Scientist: A tryptophan stands out at this site, on a strand near a helical stretch bearing leucines and basic residues. The target is a DUF6950 domain-containing protein from Gammaproteobacteria: MKRKNDWPTELANFLLKTRKTPFKWGENDCCLFAANAILAMGGKDVAKDVRGHYTTAIGARRIMKSLGAANVVELLTQRLGEPDGKLMRGAIVAVESDGQQVAGVFYHKPWALTVNDGLQGMPHESVIASWSLS

The starting binder is a nanobody: QVKLEESGGGLVQAGGSLRLSCAASGSTSNLEDMGWFRQAPGKEREFVADIDLSDGSTYYADSVKGRFTIYRDNYKNTVYLQMNSLKPEDTAVYYCNATDIEEAERYWGQGTQVTVSS

Structure prediction before any mutation:
Amino acid sequence: MKRKNDWPTELANFLLKTRKTPFKWGENDCCLFAANAILAMGGKDVAKDVRGHYTTAIGARRIMKSLGAANVVELLTQRLGEPDGKLMRGAIVAVESDGQQVAGVFYHKPWALTVNDGLQGMPHESVIASWSLS
Amino acid sequence: QVKLEESGGGLVQAGGSLRLSCAASGSTSNLEDMGWFRQAPGKEREFVADIDLSDGSTYYADSVKGRFTIYRDNYKNTVYLQMNSLKPEDTAVYYCNATDIEEAERYWGQGTQVTVSS
Repeated sequence: MKRKNDWPTELANFLLKTRKTPFKWGENDCCLFAANAILAMGGKDVAKDVRGHYTTAIGARRIMKSLGAANVVELLTQRLGEPDGKLMRGAIVAVESDGQQVAGVFYHKPWALTVNDGLQGMPHESVIASWSLS
Repeated sequence: QVKLEESGGGLVQAGGSLRLSCAASGSTSNLEDMGWFRQAPGKEREFVADIDLSDGSTYYADSVKGRFTIYRDNYKNTVYLQMNSLKPEDTAVYYCNATDIEEAERYWGQGTQVTVSS
């Protein structure tokens, strides 16, 4: 993936902003968070076709099913390729929490955008797949 | 609150070297990274280098790769920028930066002037 010259700073700025941004399905949600991080680092919008096309959790699940993905790992694999298992700053991650898979980004630790608590740091051991995008 | 104090700037001839220091104090336990930006007169602030405080990995802007080295001490929240083979184009105010995602804060130092004469 092609990144901006200052992508570590841009990713940090994105995380700081997301920490303060309300959760909203179809715009700023757990599914789009990883795609938004990639955009902030200077990549392409890997979620362009679905952004703004749903407004609820049920809508998001229906979109994922229509794309042929049974879970977040499969969806990210379709969009990013095979996971490489490398954890480093800027990697996209799939994390598991309470039996649910959520997309995230690694910056010192895994970060995921949650419905009730916004952007949260996750335990390292919650990572079930990662894409360094290097 | 985190406070960042830079030191080590000054006037140096082209081809020379300087070492900048940035000491972080206050509530530093959750800082994710520390790094350096610079701003020349009439230009936008630009990224120079940073270091991940968890694993020590570093990242450099293309314009300084091979000439500048960022590193930290083992026991202090202090990072250093060793600047070798300095060029007049490196003349700028250099700002230390630190990031705390948990507190949603980015901290900046006051800046230290580096002037490289030909």

Colleague: All structures and binding effects here are predictions from modelled interfaces, not measurements. That tryptophan is the target's W111; numbering is sequential along each chain, with no antibody scheme. Each design is compared with the template, the best binder so far.

Scientist: Do Y59F and I101V together improve binding, or are they a liability?

Colleague: They're predicted to be a major liability. In the template, the binder's CDR2 residue Y59 hydrogen-bonds to the target's W7 and N5 backbone and rests against W7 and P8. I101, in CDR3, nestles against the target's L15, L16 and W111. The substitutions remove a hydroxyl and a methyl group, but with no reliable pose, I can't apportion blame.

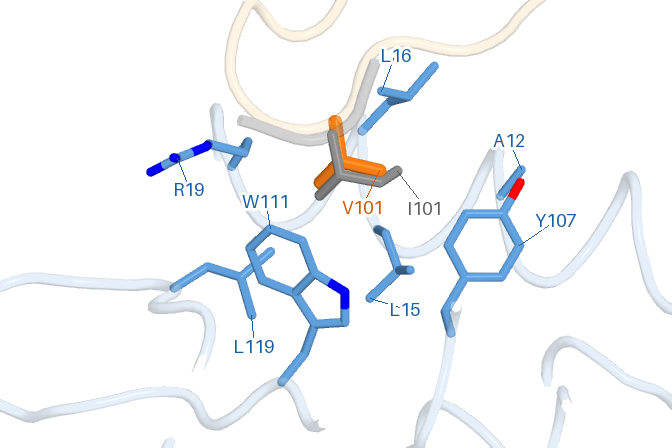
I101V near target residues L15, L16 and W111, with the old side chain gray, the new one orange and the target blue. Here and below, any dashes link polar atoms that lie close in one sampled model; the discussion ignores those that don't recur across predictions.

Scientist: What's the verdict on R106L?

Colleague: Unfavourable, with weaker predicted binding. R106, in CDR3, hydrogen-bonds to the target's N13 and T9 backbone. Leucine's side chain can't donate those bonds, a plausible cause, though its pose is uncertain.

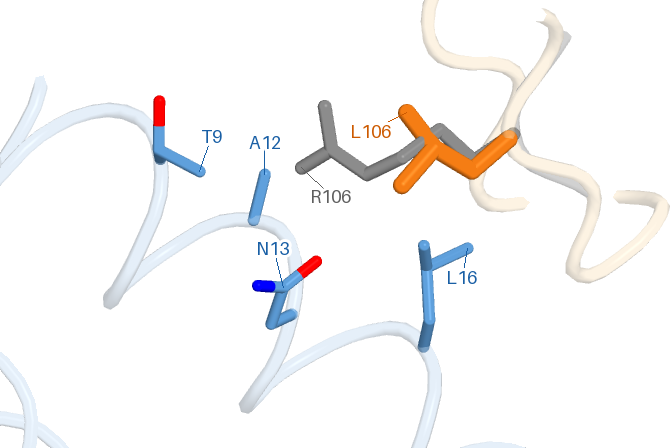
R106L near the target's T9, N13 and L16.

Scientist: Imagine the template with S54I and Y59R. How would its affinity compare?

Colleague: Lower, by prediction. In CDR2, I54 still touches the target's H108 but lacks serine's hydrogen bond to it. R59 keeps only the contact with the target's P8. The binder's D33 also loses its salt bridge to the target's R89. Either substitution could be responsible.

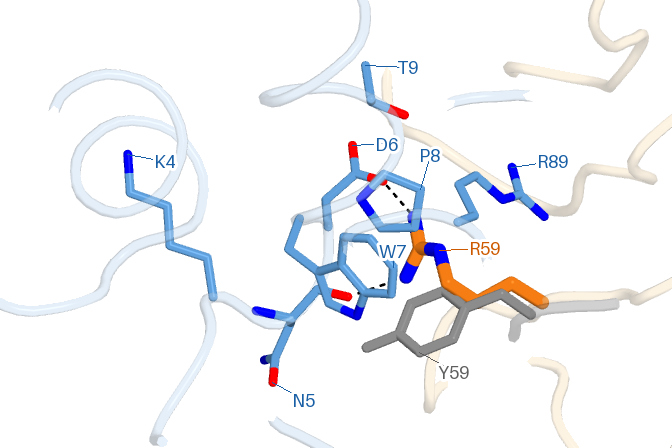
Y59R near the target's N5, W7, P8 and R89.

Scientist: Would ordering R106I give me a better binder?

Colleague: No, a much worse one is expected. No convincing pose emerges. Like leucine, isoleucine offers only hydrocarbon where arginine bonds to the target's T9 and N13.

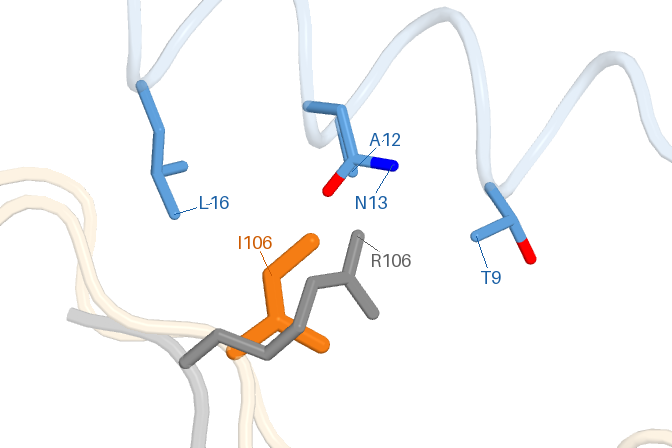
R106I near the target's T9, N13 and L16.

Scientist: Does S54Y help or hurt?

Colleague: Neither; it's predicted to be neutral. Tyrosine leans on the target's H108 without serine's hydrogen bond. That bond seems dispensable, or the ring's packing makes up for it. The template stays.

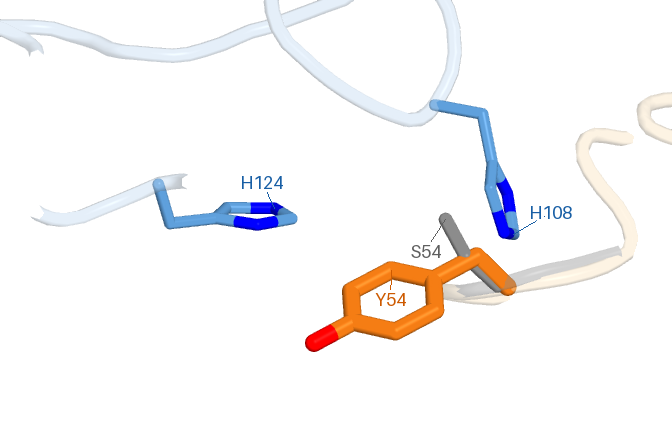
S54Y near the target's H108 and H124.

Scientist: What's the verdict on Y59M with T99K?

Colleague: Very unfavourable, with far weaker predicted binding and no dependable pose. Methionine lacks the ring and hydroxyl that Y59 presents to the target's N5, W7 and P8. In CDR3, lysine brings a long, charged chain where T99 meets the target's hydrophobic L16. Either could be costly.

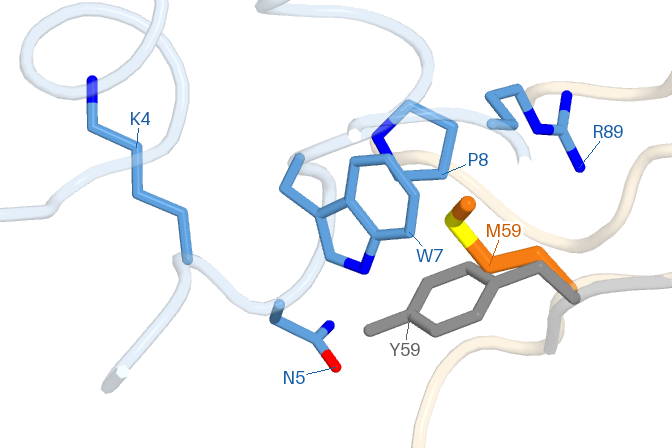
Y59M, overlaid on the earlier design's pose, near the target's N5, W7 and P8.

Scientist: Suppose I101W is the only difference. How does affinity compare?

Colleague: It's predicted to be far lower. Isoleucine fits among the target's L15, L16 and W111. Tryptophan is hydrophobic too, but probably too bulky for that space; without a trustworthy pose, that remains an inference.

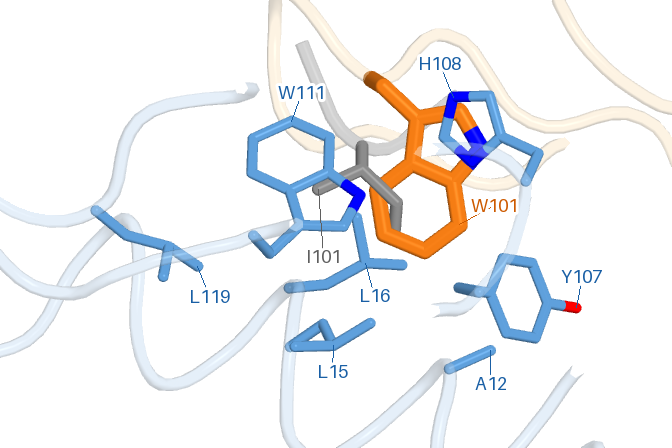
I101W near the target's L15, L16, Y107 and W111.

Scientist: Would D33E plus Y59Q give me a better binder?

Colleague: No, an equivalent one, as modelled, so the template stands. In CDR1, E33 preserves aspartate's salt bridge to the target's R89, along with its hydrogen bond and packing with Y107. Q59 retains only the contact with the target's P8. So the binder's Y59 is replaceable, at least alongside D33E.

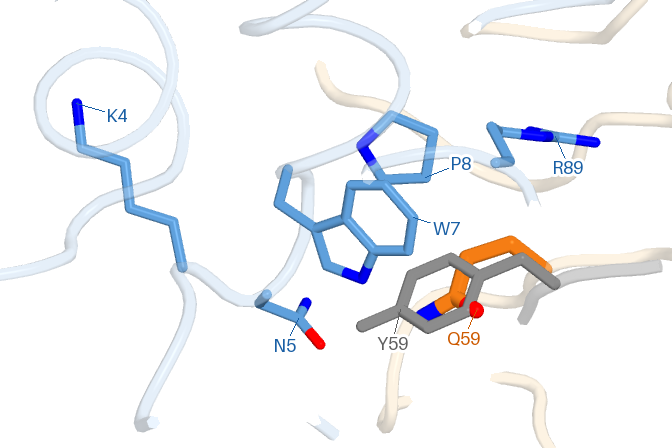
Y59Q near the target's N5, W7 and P8.

Scientist: Is T99I an improvement or a liability?

Colleague: Neither; predicted binding holds steady. Isoleucine keeps threonine's contact with the target's L16 and also reaches A12. A nonpolar side chain suits those neighbours, but the added contact brings no clear gain, and it isn't carried forward.

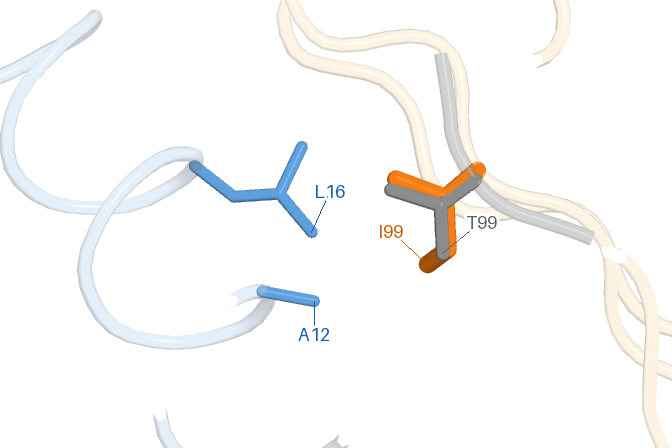
T99I near the target's A12 and L16.

Scientist: And the verdict on R106Y?

Colleague: Unfavourable: computed binding weakens, and the pose is unresolved. Tyrosine can hydrogen-bond, but its rigid ring and hydroxyl probably can't reproduce arginine's flexible reach to the target's T9 and N13.

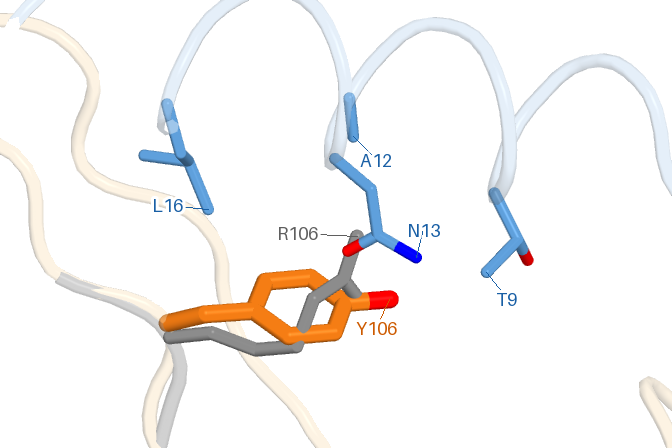
R106Y near the target's T9, N13 and L16.

Scientist: Picture the template with just S54G. How would affinity compare?

Colleague: It's predicted to be higher. Serine's packing on the target's H108 disappears, and glycine hydrogen-bonds to H108 through its backbone. The binder's I101 gains the target's Y107 but loses L16, and the binder's D33 gives up its salt bridge to R89. Glycine may let CDR2 settle differently, though these mixed changes don't fully explain the gain. This becomes the template.

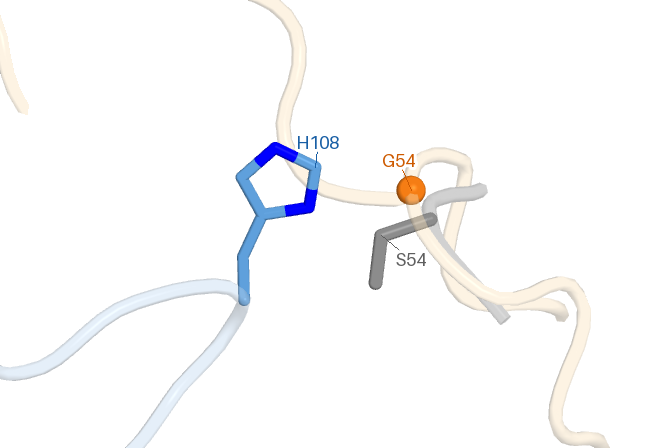
S54G near the target's H108.

Scientist: Would ordering D33N get me a better binder than that?

Colleague: No, a comparable one is expected. Asparagine packs against and hydrogen-bonds to the target's Y107 just as aspartate does. With the R89 salt bridge already gone, the charge seems to matter little. The template keeps D33.

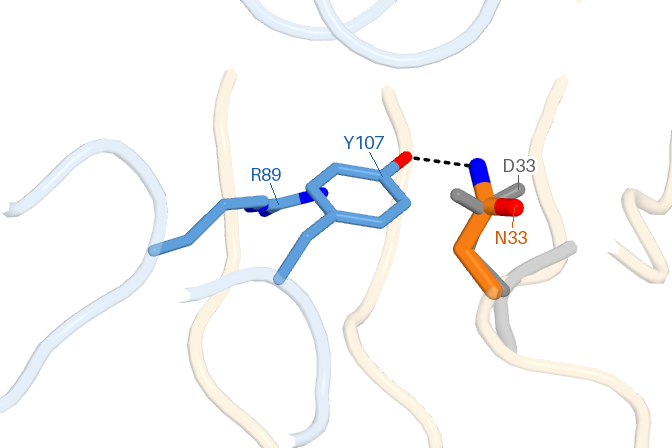
D33N near the target's R89 and Y107.

Scientist: Do Y59L and E102F improve binding, or set it back?

Colleague: They set it back severely in the prediction, leaving no credible pose. Leucine can't make Y59's hydrogen bond to the target's N5 backbone. In CDR3, phenylalanine removes the charge that lets E102 form salt bridges with the target's R19 and K109. Their effects can't be separated.

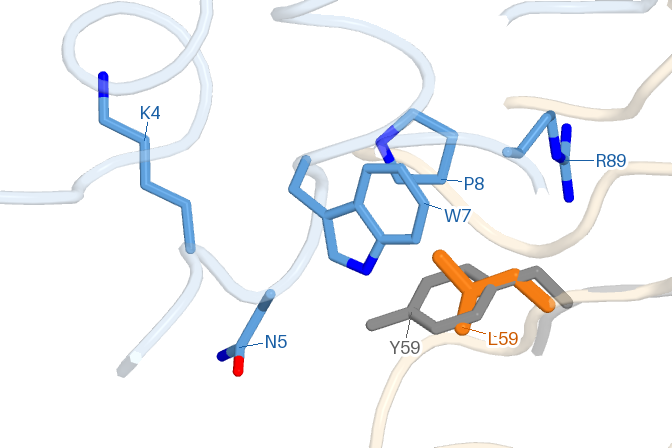
Y59L near the target's N5, W7 and P8.

Scientist: What's the verdict on E32D?

Colleague: Favourable: predicted binding improves. This CDR1 residue still lies against the target's Y107 and H108, and now hydrogen-bonds to H108, perhaps because the shorter chain places its carboxylate better. The binder's D52 also engages H108, while G54 loses its bond there. The binder's E102 lets go of the target's K109 and W111. This is the new template, carrying S54G and E32D.

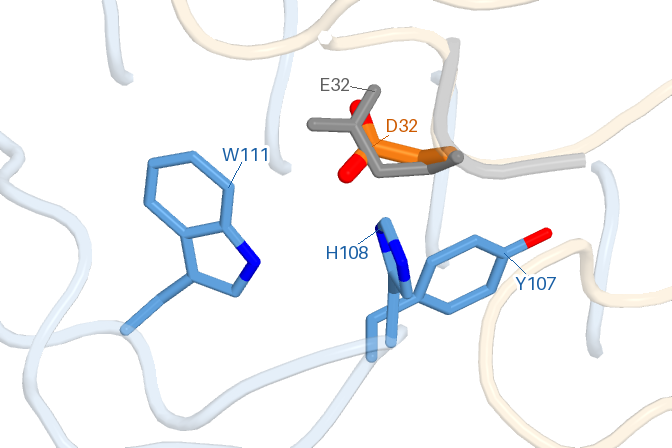
E32D near the target's Y107, H108 and W111.

Scientist: Imagine adding D33N and T99V together. How would affinity compare?

Colleague: Higher, according to the prediction. V99 swaps threonine's hydroxyl for a methyl and touches the target's A12 as well as L16, and the binder's I101 regains L16. N33 stays against the target's Y107 but loses its hydrogen bond. D33N alone is neutral on the previous template, which points toward valine, but T99V is never tested alone. Both join the template.

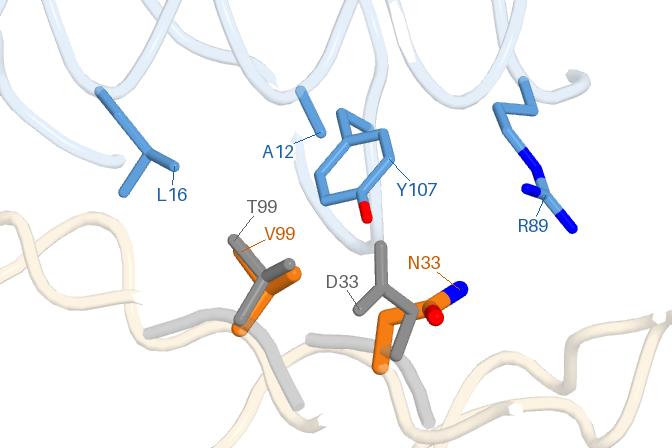
T99V and D33N near the target's A12, L16, R89 and Y107.

Scientist: Would A104Y be a better binder to order?

Colleague: No, it's predicted to be much worse. In CDR3, alanine sits against the target's R19 and K20. Tyrosine gains a hydrogen bond to R19 but loses K20. The binder's R106 also leaves the target's L16, and D52 stops packing against H108. The large ring may be displacing the binder.

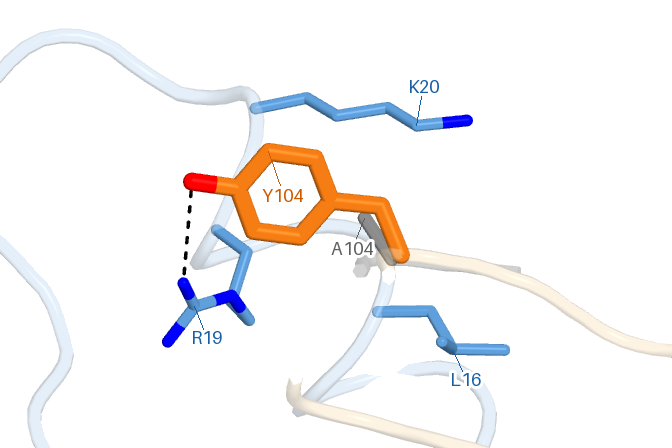
A104Y near the target's L16, R19 and K20.

Scientist: Is R106S an asset or a liability?

Colleague: A serious liability, as computed. In this template, arginine hydrogen-bonds to the target's N13 and lies along L16. Serine loses the bond and only grazes L16. Polarity without length apparently isn't enough.

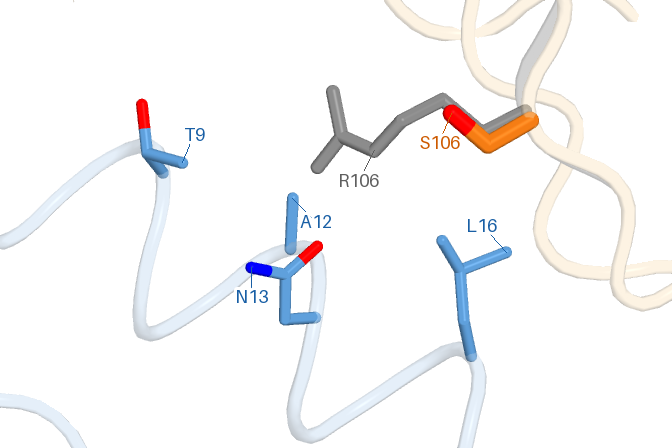
R106S near the target's N13 and L16.

Scientist: What's the verdict on I101T?

Colleague: Strongly unfavourable, with much weaker predicted binding. Isoleucine touches the target's L15, L16, Y107 and W111; threonine keeps only L15 and W111 of those. New polar contacts, including a backbone bond to the target's R19, don't compensate. A smaller, polar side chain probably leaves this hydrophobic pocket underfilled.

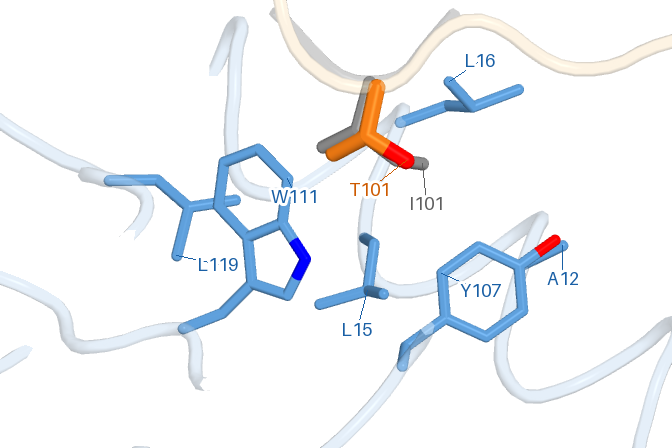
I101T near the target's L15, L16, Y107 and W111.

Scientist: Which design comes out best overall?

Colleague: The one with E32D, D33N, S54G and T99V. Its modelled interface is confident, and its predicted binding is far better than the starting nanobody's. Its sequence is: QVKLEESGGGLVQAGGSLRLSCAASGSTSNLDNMGWFRQAPGKEREFVADIDLGDGSTYYADSVKGRFTIYRDNYKNTVYLQMNSLKPEDTAVYYCNAVDIEEAERYWGQGTQVTVSS

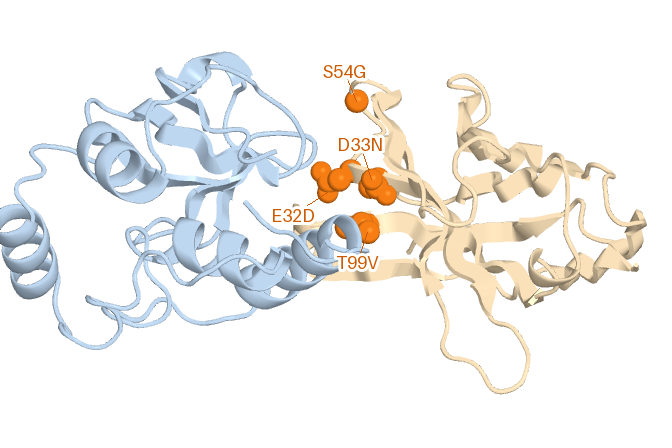
The whole final complex, with the target pale blue, the binder pale orange and the side chains that differ from the start as orange spheres.

Scientist: So what does this target want from a binder?

Colleague: The predictions favour a closely fitted CDR3. Keep isoleucine at binder position 101, against the target's L15, L16, Y107 and W111, and avoid bulky tryptophan or polar threonine there. Keep arginine at 106, long enough to lie along the target's L16 and bond to N13; leucine, isoleucine, tyrosine and serine all fare worse. Keep 104 small beside the target's R19 and K20. At 99, facing the target's A12 and L16, valine is favoured in combination with asparagine at 33, which needs no charge to sit against the target's Y107.

Around the target's H108, the predictions favour a short aspartate at binder position 32 and glycine at 54. The binder's D50 and E102 supply salt bridges to the target's R89 and R19, and its Y59 covers W7 and P8, though none of these is tested alone. Retaining them is the cautious choice. Above all, avoid trading hydrophobic fit in CDR3 for extra hydrogen bonds, which don't rescue predicted binding at either 101 or 104.